Q: The target is an Mce-associated membrane protein from Actinocorallia: MMKTRFLPSITLITLLAPSAVSCAATPPPDAGSFAPSGTTAPQAAPIPLPTTPTITKAEADKIVLDRYRLYQETYEKAYATGDPSPLADIAVDPLLTIITNDVNATYTKGHIWRFTNLLNPRIQKRSKDLSEIIVIDCVRTLAAYRYSKKTGKRTGGTEKSSTYSYAALFQYDGTTWSVAEARKGKPC

The starting design is an 87-residue minibinder: NALEREIASLRRIIFQLWWIQNNDDDDVDDETKKLRERLKRDLRIIASGKASSVSSSSPLKAPFLSLSSSEQSAVIEFLHNSLAKLD

Computed backbone of the complex, before any changes:
């Protein structure tokens, strides 16, 4: 697993892209990357790709930027409470499962994280039908503190400010946009 | 279902290609760069309705061709919309 920053939860966001996680960039990854085998269970009648939104580009952008800030707030609260369940209102798979598992693992290890992020997001790219929108941001973490779940006492963290580039892919579900993928990059 | 899984896989691939394009490290070897360009090319060939002309060694070909005709059409429509993010 690649080591990135003081916030280990961000590292998990890239975990389901096994093609890039090898120490050596030599091995080619699986095409389709994380395509689980089919299911034999009956499914609800399959619906093809979700419908195209009917609102203007400017309206979609505003909704997506508002939902991005809500996502970041919900993400921070999940680590502060040890409860990832509100993430289902703002995120979808594969990101939802990745973050949920990391929050649960962090909590099982006895850790609570509280961190403060300053956000300056903008819309970077849109699919032609607006069903997919990429938000980019330079996230500034002012501080991150780790606490013991058992004692409530601070056990670690940093007061040094840091930045990282962030990208979130939003996916339309027929009613609104939710975060489906995210990437954390270099300082910005 | 198979269509949903294929579209989710392609969405992830396109987002990853976009991310690399905008955050690329020039230290990446030439072979990896060639693979990325081949993936982009193959996606555009599939989107144009010419998947049969994609190399049999491409990881994109067999999963696409395993879909029904109506599912293949849905994937092509998805690609027309989603590949704009790489432009």
């Amino acid at each position: 697993m690649m080591k990135t920053r003081f916030l280990p939860s961000i590292t998990l966001i890239t975990l389901l892209a096994p093609s890039a996680v090898s120490c050596a960039a030599t091995p080619p990854p699986d095409a389709g990357s994380f395509a689980p085998s089919g299911t034999t269970a009956p499914q609800a009648a399959p619906i093809p790709l979700p419908t195209t939104p009917t609102i203007t580009k400017a309206e979609a952008d505003k909704i997506v930027l508002d939902r991005y800030r809500l996502y970041q707030e919900t993400y921070e609260k999940a680590y502060a409470t040890g409860d990832p369940s509100p993430l289902a209102d703002i995120a979808v798979d594969p990101l939802l499962t990745i973050i949920t598992n990391d929050v649960n693992a962090t909590y099982t290890k006895g850790h609570i994280w509280r961190f403060t992020n300053l956000l300056n997001p903008r819309i970077q790219k849109r699919s032609k039908d607006l069903s997919e929108i990429i938000v980019i941001d330079c996230v500034r973490t002012l501080a991150a503190y780790r606490y013991s779940k058992k004692t409530g006492k601070r056990t670690g963290g940093t007061e040094k400010s840091s930045t990282y580039s962030y990208a979130a892919l939003f996916q339309y579900d027929g009613t609104t946009w939710s975060v489906a993928e995210a990437r954390k990059g270099k300082p910005c | 279902n198979a269509l949903e899984r294929e579209i989710a896989s392609l969405r992830r691939i396109i987002f990853q290609l976009w991310w690399i394009q905008n955050n690329d490290d020039d230290d990446v070897d030439d072979e990896t760069k060639k693979l990325r360009e081949r993936l982009k090319r193959d996606l555009r060939i599939i989107a144009s309705g010419k998947a049969s002309s994609v190399s049999s060694s491409s990881p994109l070909k067999a999963p696409f061709l395993s879909l029904s005709s109506s599912e293949q059409s849905a994937v092509i429509e998805f690609l027309h919309n989603s590949l704009a993010k790489l432009d």

How does it sit on the target?

A: All structures and binding effects here are computed predictions, with nothing measured in a laboratory. The binder's first helix lays F15, W18 and W19 across the target's strands, around I134, I136, A167 and L169. Binder R11 and R12 form salt bridges with target E132 and E181, respectively. The binder's fourth helix meets target K125, K128, D129 and E132.

Q: Binder N1, at the chain's start, grazes target P46, while R5 in the first helix has no stable contact. How would you categorise N1→D/R5→L?

A: As affinity-reducing in the prediction, so the starting design stays. The binder sits differently, and neither new residue keeps a target contact. The contacts don't explain the loss or single out either edit.

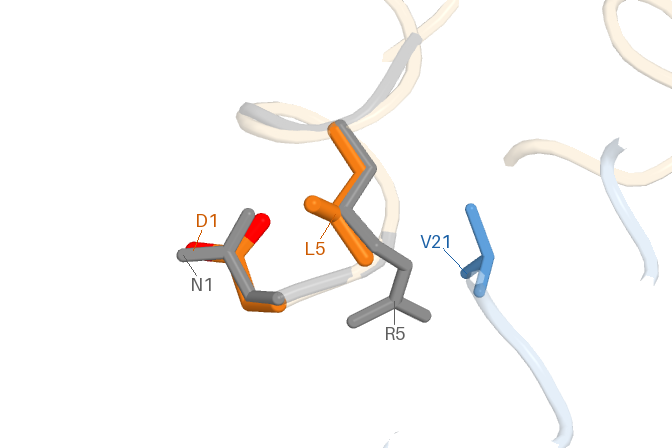
N1→D/R5→L near target V21, with the old binder overlaid on the new pose, old side chains in gray, new ones in orange and target residues in blue. In every panel, a dashed line is a polar contact in that particular model; only those that persist from model to model count as bonds in the text.

Q: Binder F78, in the fourth helix, rests against target E132. Would you expect F78→Y to help engagement?

A: Yes, it is predicted to help greatly, making this the best design so far. The pose shifts, and Y78 hydrogen-bonds to target E132 while also touching P50. The added hydroxyl probably suits the acidic neighbour better than a bare ring does.

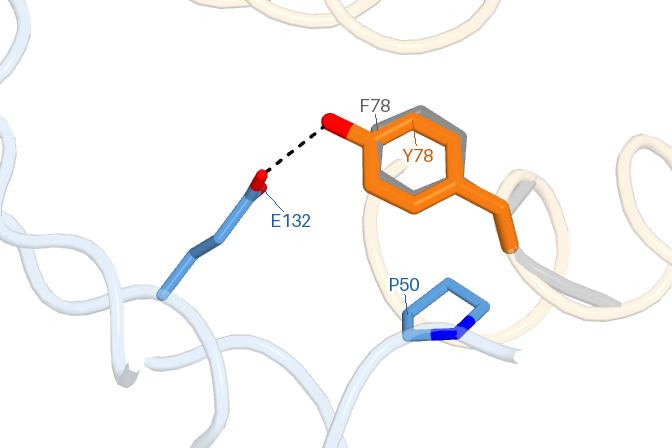
F78→Y beside target P50 and E132, with the old binder overlaid on the new pose.

Q: Binder R11 pairs with target E132 and lies against L169 and Q171. Could R11→Y alter the interaction?

A: Yes, it is predicted to weaken it severely, and R11 stays. This candidate cannot be placed reliably, so its contacts are unknown. Losing arginine's charge and flexible reach may be responsible.

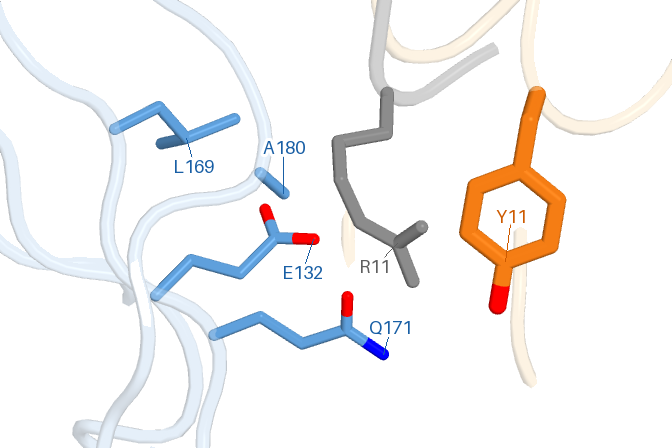
R11→Y overlaid on the earlier pose, with target E132, L169, Q171 and A180.

Q: Binder L17, in the first helix, has no lasting target contact. Does L17→H weaken or strengthen binding?

A: It sharply weakens predicted binding and is dropped. No dependable pose emerges, so contacts offer no explanation. Possibly leucine supports the binder's own fold in a way that polar histidine cannot.

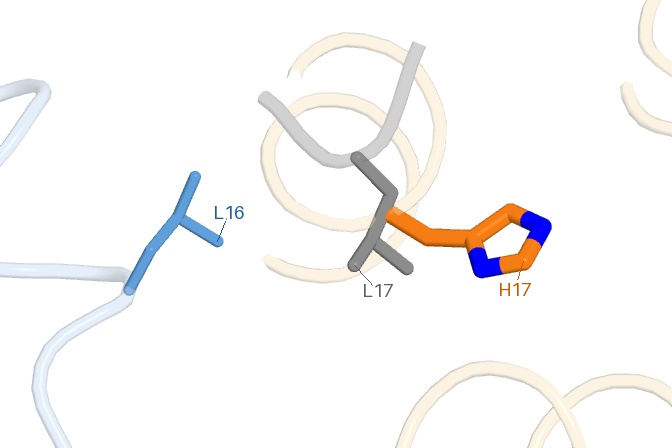
L17→H overlaid on the earlier pose, with target L16.

Q: In the same helix, E4 has no regular partner, while R12 pairs with target E181. Evaluate E4→Q/R12→S: better binder, worse or equivalent?

A: A better binder, as modelled, and both edits carry forward. Q4 hydrogen-bonds to the backbone of target I47 and touches L49, while S12 only brushes target E181. In the shifted pose, binder L3 reaches target L49 and binder R11 pairs with target E181. The added grip on the target's loop may explain the gain, though neither edit is isolated.

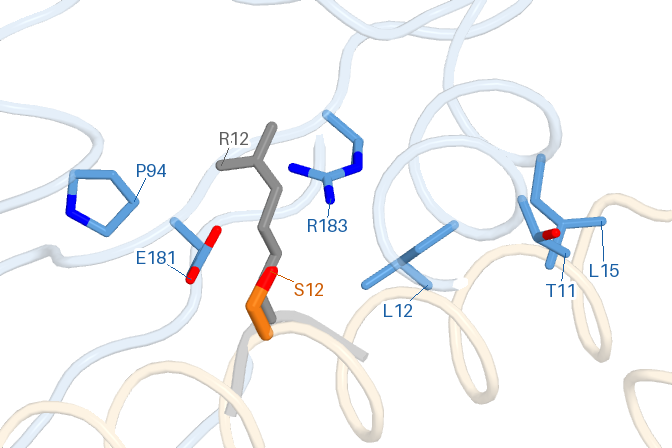
R12→S with target T11, L12, L15, P94, E181 and R183.

Q: Binder W18 spans target Q124, K125, I134, I136 and A167. Should I worry about W18→V or welcome it?

A: Worry, because binding is predicted to worsen greatly. W18 stays. Valine reaches only target K125 and I134, the pose shifts, and binder S82 loses its hydrogen bond to target E132. Valine is probably too small to cover this broad patch.

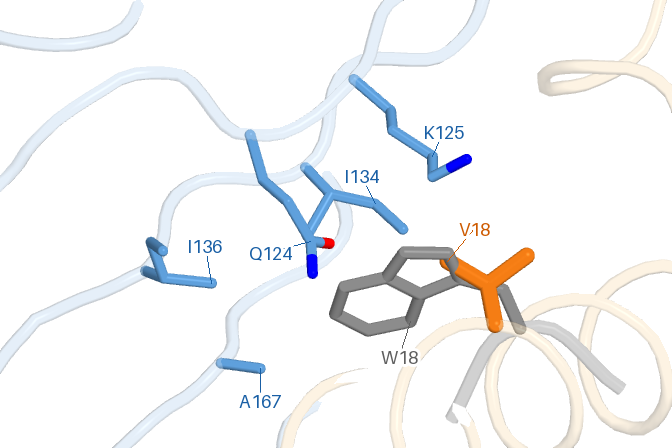
W18→V with target Q124, K125, I134, I136 and A167.

Q: Binder K85, in the fourth helix, touches target K125, R126 and I134 and forms a salt bridge with E132. How would you categorise K85→L?

A: As affinity-enhancing in the prediction, so it joins the best design so far. L85 loses the salt bridge, keeps the other neighbours and adds target S127. The pose shifts, bringing hydrogen bonds from binder Q16 to target R183, and from binder W18 and N22 to target Q124. Leucine plausibly suits hydrophobic I134 and removes a positive charge beside the target's basic residues.

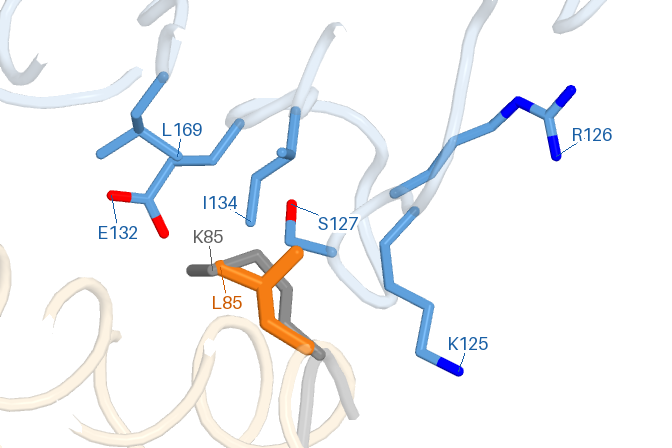
K85→L with target K125, R126, S127, E132, I134 and L169.

Q: Binder I7, in the first helix, leans on target L49 and P50. Would you expect I7→T to help engagement?

A: No, predicted engagement is about the same, and I7 stays. Threonine keeps only the contact with target L49, which suggests that this loop tolerates a smaller partner.

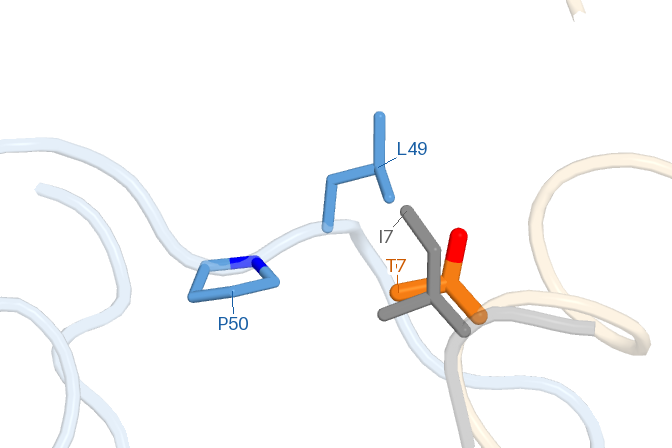
I7→T with target L49 and P50.

Q: Binder N22, in the first helix, hydrogen-bonds to target Q124. Binder N81, in the fourth, bonds to target D129 and the K128 backbone. Could N22→D/N81→E alter the interaction?

A: Yes, it is expected to weaken it, so neither is kept. D22 hardly meets target Q124, and binder W18 also loses its bond there. E81 makes backbone hydrogen bonds but puts a negative charge beside target D129. The lost bonds, the repulsion or both could matter.

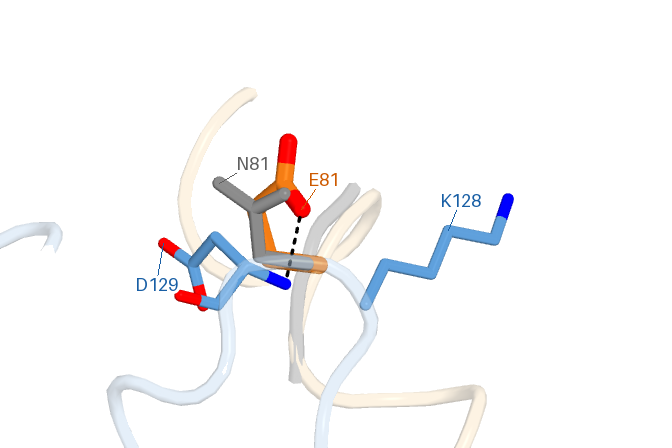
N81→E with target K128 and D129.

Q: Binder Q4 holds target I47 and L49, while binder L35, in the second helix, skims target L12. Does Q4→R/L35→E weaken or strengthen binding?

A: Neither; predicted binding is steady, and the pair is not adopted. R4 keeps the backbone bond to target I47 and lies against I47 and L49, while E35 has no consistent partner. The useful contacts seem preserved.

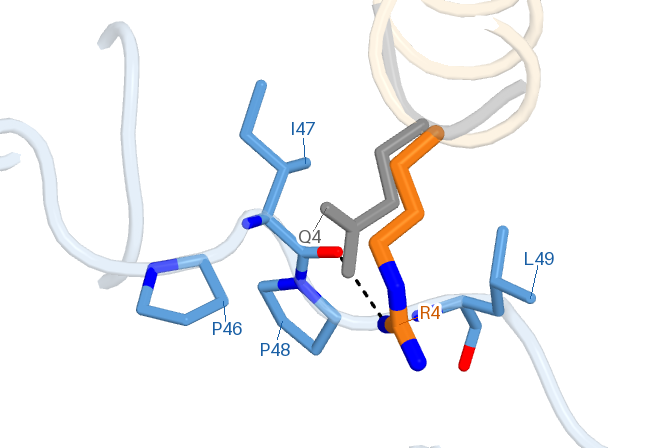
Q4→R with target P46, I47, P48 and L49.

Q: Binder R11 now hydrogen-bonds to target Q171 and the D93 backbone, and touches L169 and A180. Binder N81 still holds target K128 and D129. Evaluate R11→K/N81→Y: better, worse or equivalent?

A: A much worse binder by prediction, so both are dropped. K11 keeps target L169 and Q171 but loses D93 and A180, and Y81 loses the hydrogen bond to target D129. The pose shifts, and binder Q4 releases the target's loop. Lost hydrogen bonds are a likely cause, but the blame cannot be divided between the edits.

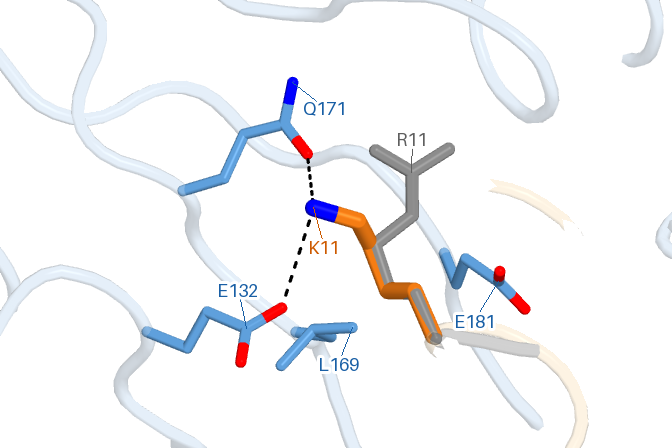
R11→K with target E132, L169, Q171 and E181, the old binder overlaid on the new pose.

Q: With binder R11 making those same contacts, should I worry about R11→Y on the best design so far, or welcome it?

A: Binding is predicted to worsen, so R11 stays. Tyrosine keeps the backbone bond to target D93 and touches P94, L169, Q171, A180 and E181. However, its hydrogen bond to Q171 is missing, and in the shifted pose binder Q16 no longer bonds to target R183. Extra packing apparently cannot replace arginine's combination of charge, reach and hydrogen bonding.

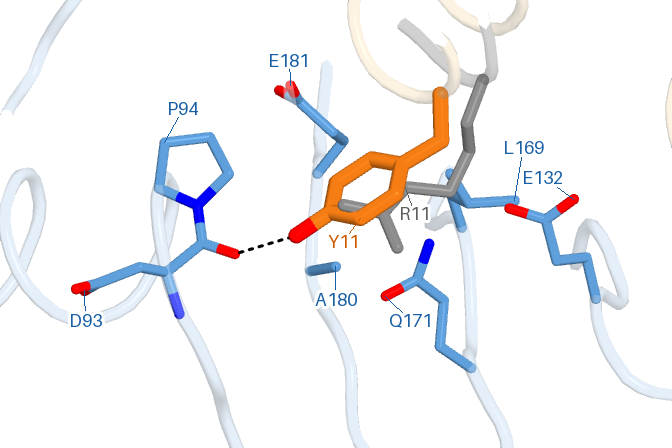
R11→Y with target D93, P94, L169, Q171, A180 and E181.

Q: Binder D25, in a loop, just grazes target K186. How would you categorise D25→L?

A: As affinity-neutral in the prediction, and D25 stays. The pose shifts and leucine finds no stable partner, so this position probably contributes little.

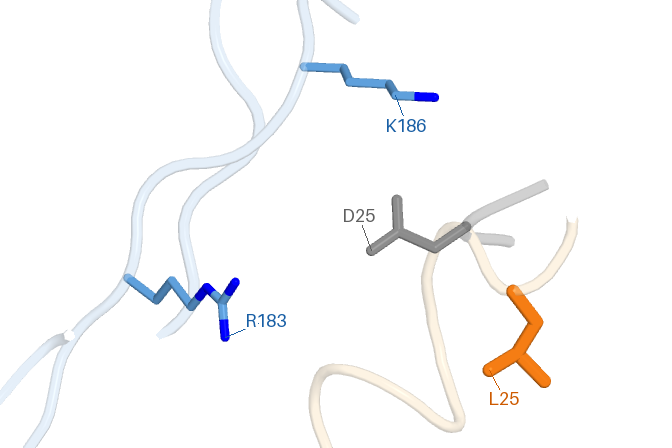
D25→L with target R183 and K186.

Q: Binder Q4 bonds to the target's I47 backbone and touches L49. Would you expect Q4→R alone to help?

A: No, modelled engagement seems unaffected, so Q4 remains. Arginine keeps both contacts and adds packing against target I47. Either side chain can donate a hydrogen bond, which may be all this spot needs.

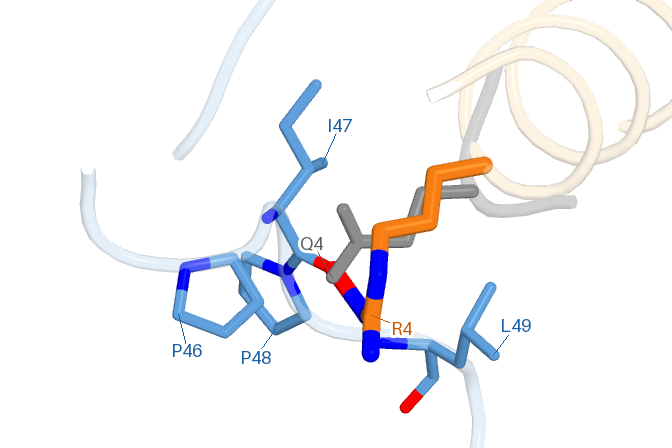
Q4→R alone, with target P46, I47, P48 and L49.

Q: Binder F15 sits on target A167, L169, E181, A182 and R183. Could F15→L alter the interaction?

A: Yes, it is predicted to weaken it, and F15 stays. Leucine gains target I134 but loses A167 and A182. The flat ring probably covers the surface over those small alanines better.

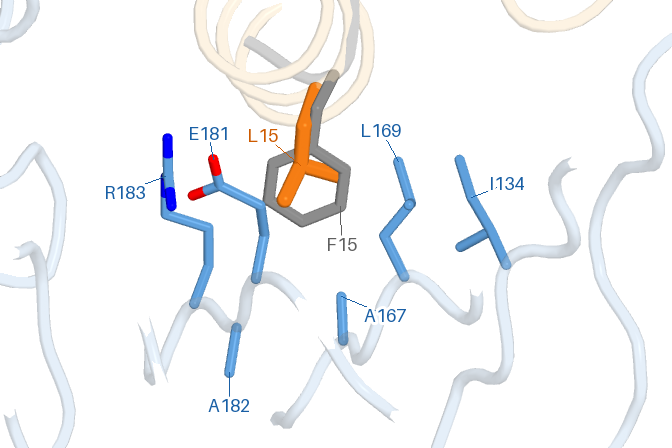
F15→L with target I134, A167, L169, E181, A182 and R183.

Q: Which candidate is best overall?

A: The one carrying E4→Q/R12→S/F78→Y/K85→L, which has a confidently modelled interface and is predicted to bind far better than the start: NALQREIASLRSIIFQLWWIQNNDDDDVDDETKKLRERLKRDLRIIASGKASSVSSSSPLKAPFLSLSSSEQSAVIEYLHNSLALLD

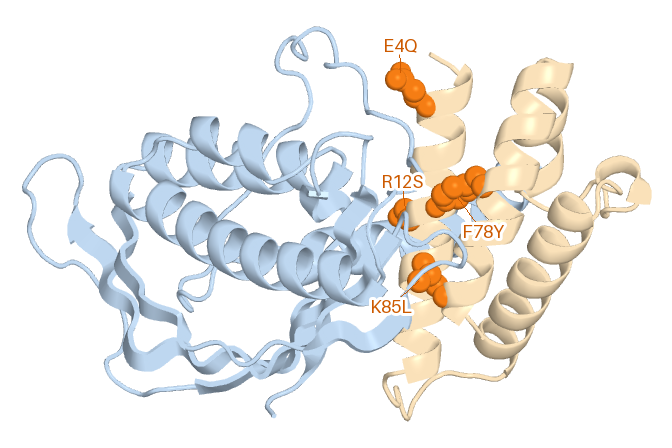
The final complex, with the target pale blue, the binder pale orange and side chains that differ from the start as orange spheres.

Q: What does this target want from a binder?

A: The predictions favor large aromatics over the target's strands, at binder F15 and W18. Binder W19 lies there too, though no candidate varies it. They also favor arginine at binder position 11, tyrosine at 78 to bond with target E132, and leucine over lysine at 85. Binder position 4 accepts glutamine or arginine against the target's loop. Neutral asparagines at binder 22 and 81 look preferable, but that evidence comes only from paired edits.

The predictions argue against shrinking binder F15 or W18, replacing R11, or putting histidine at position 17, even though L17 holds no target residue. An acidic side chain beside target D129 is probably also best avoided.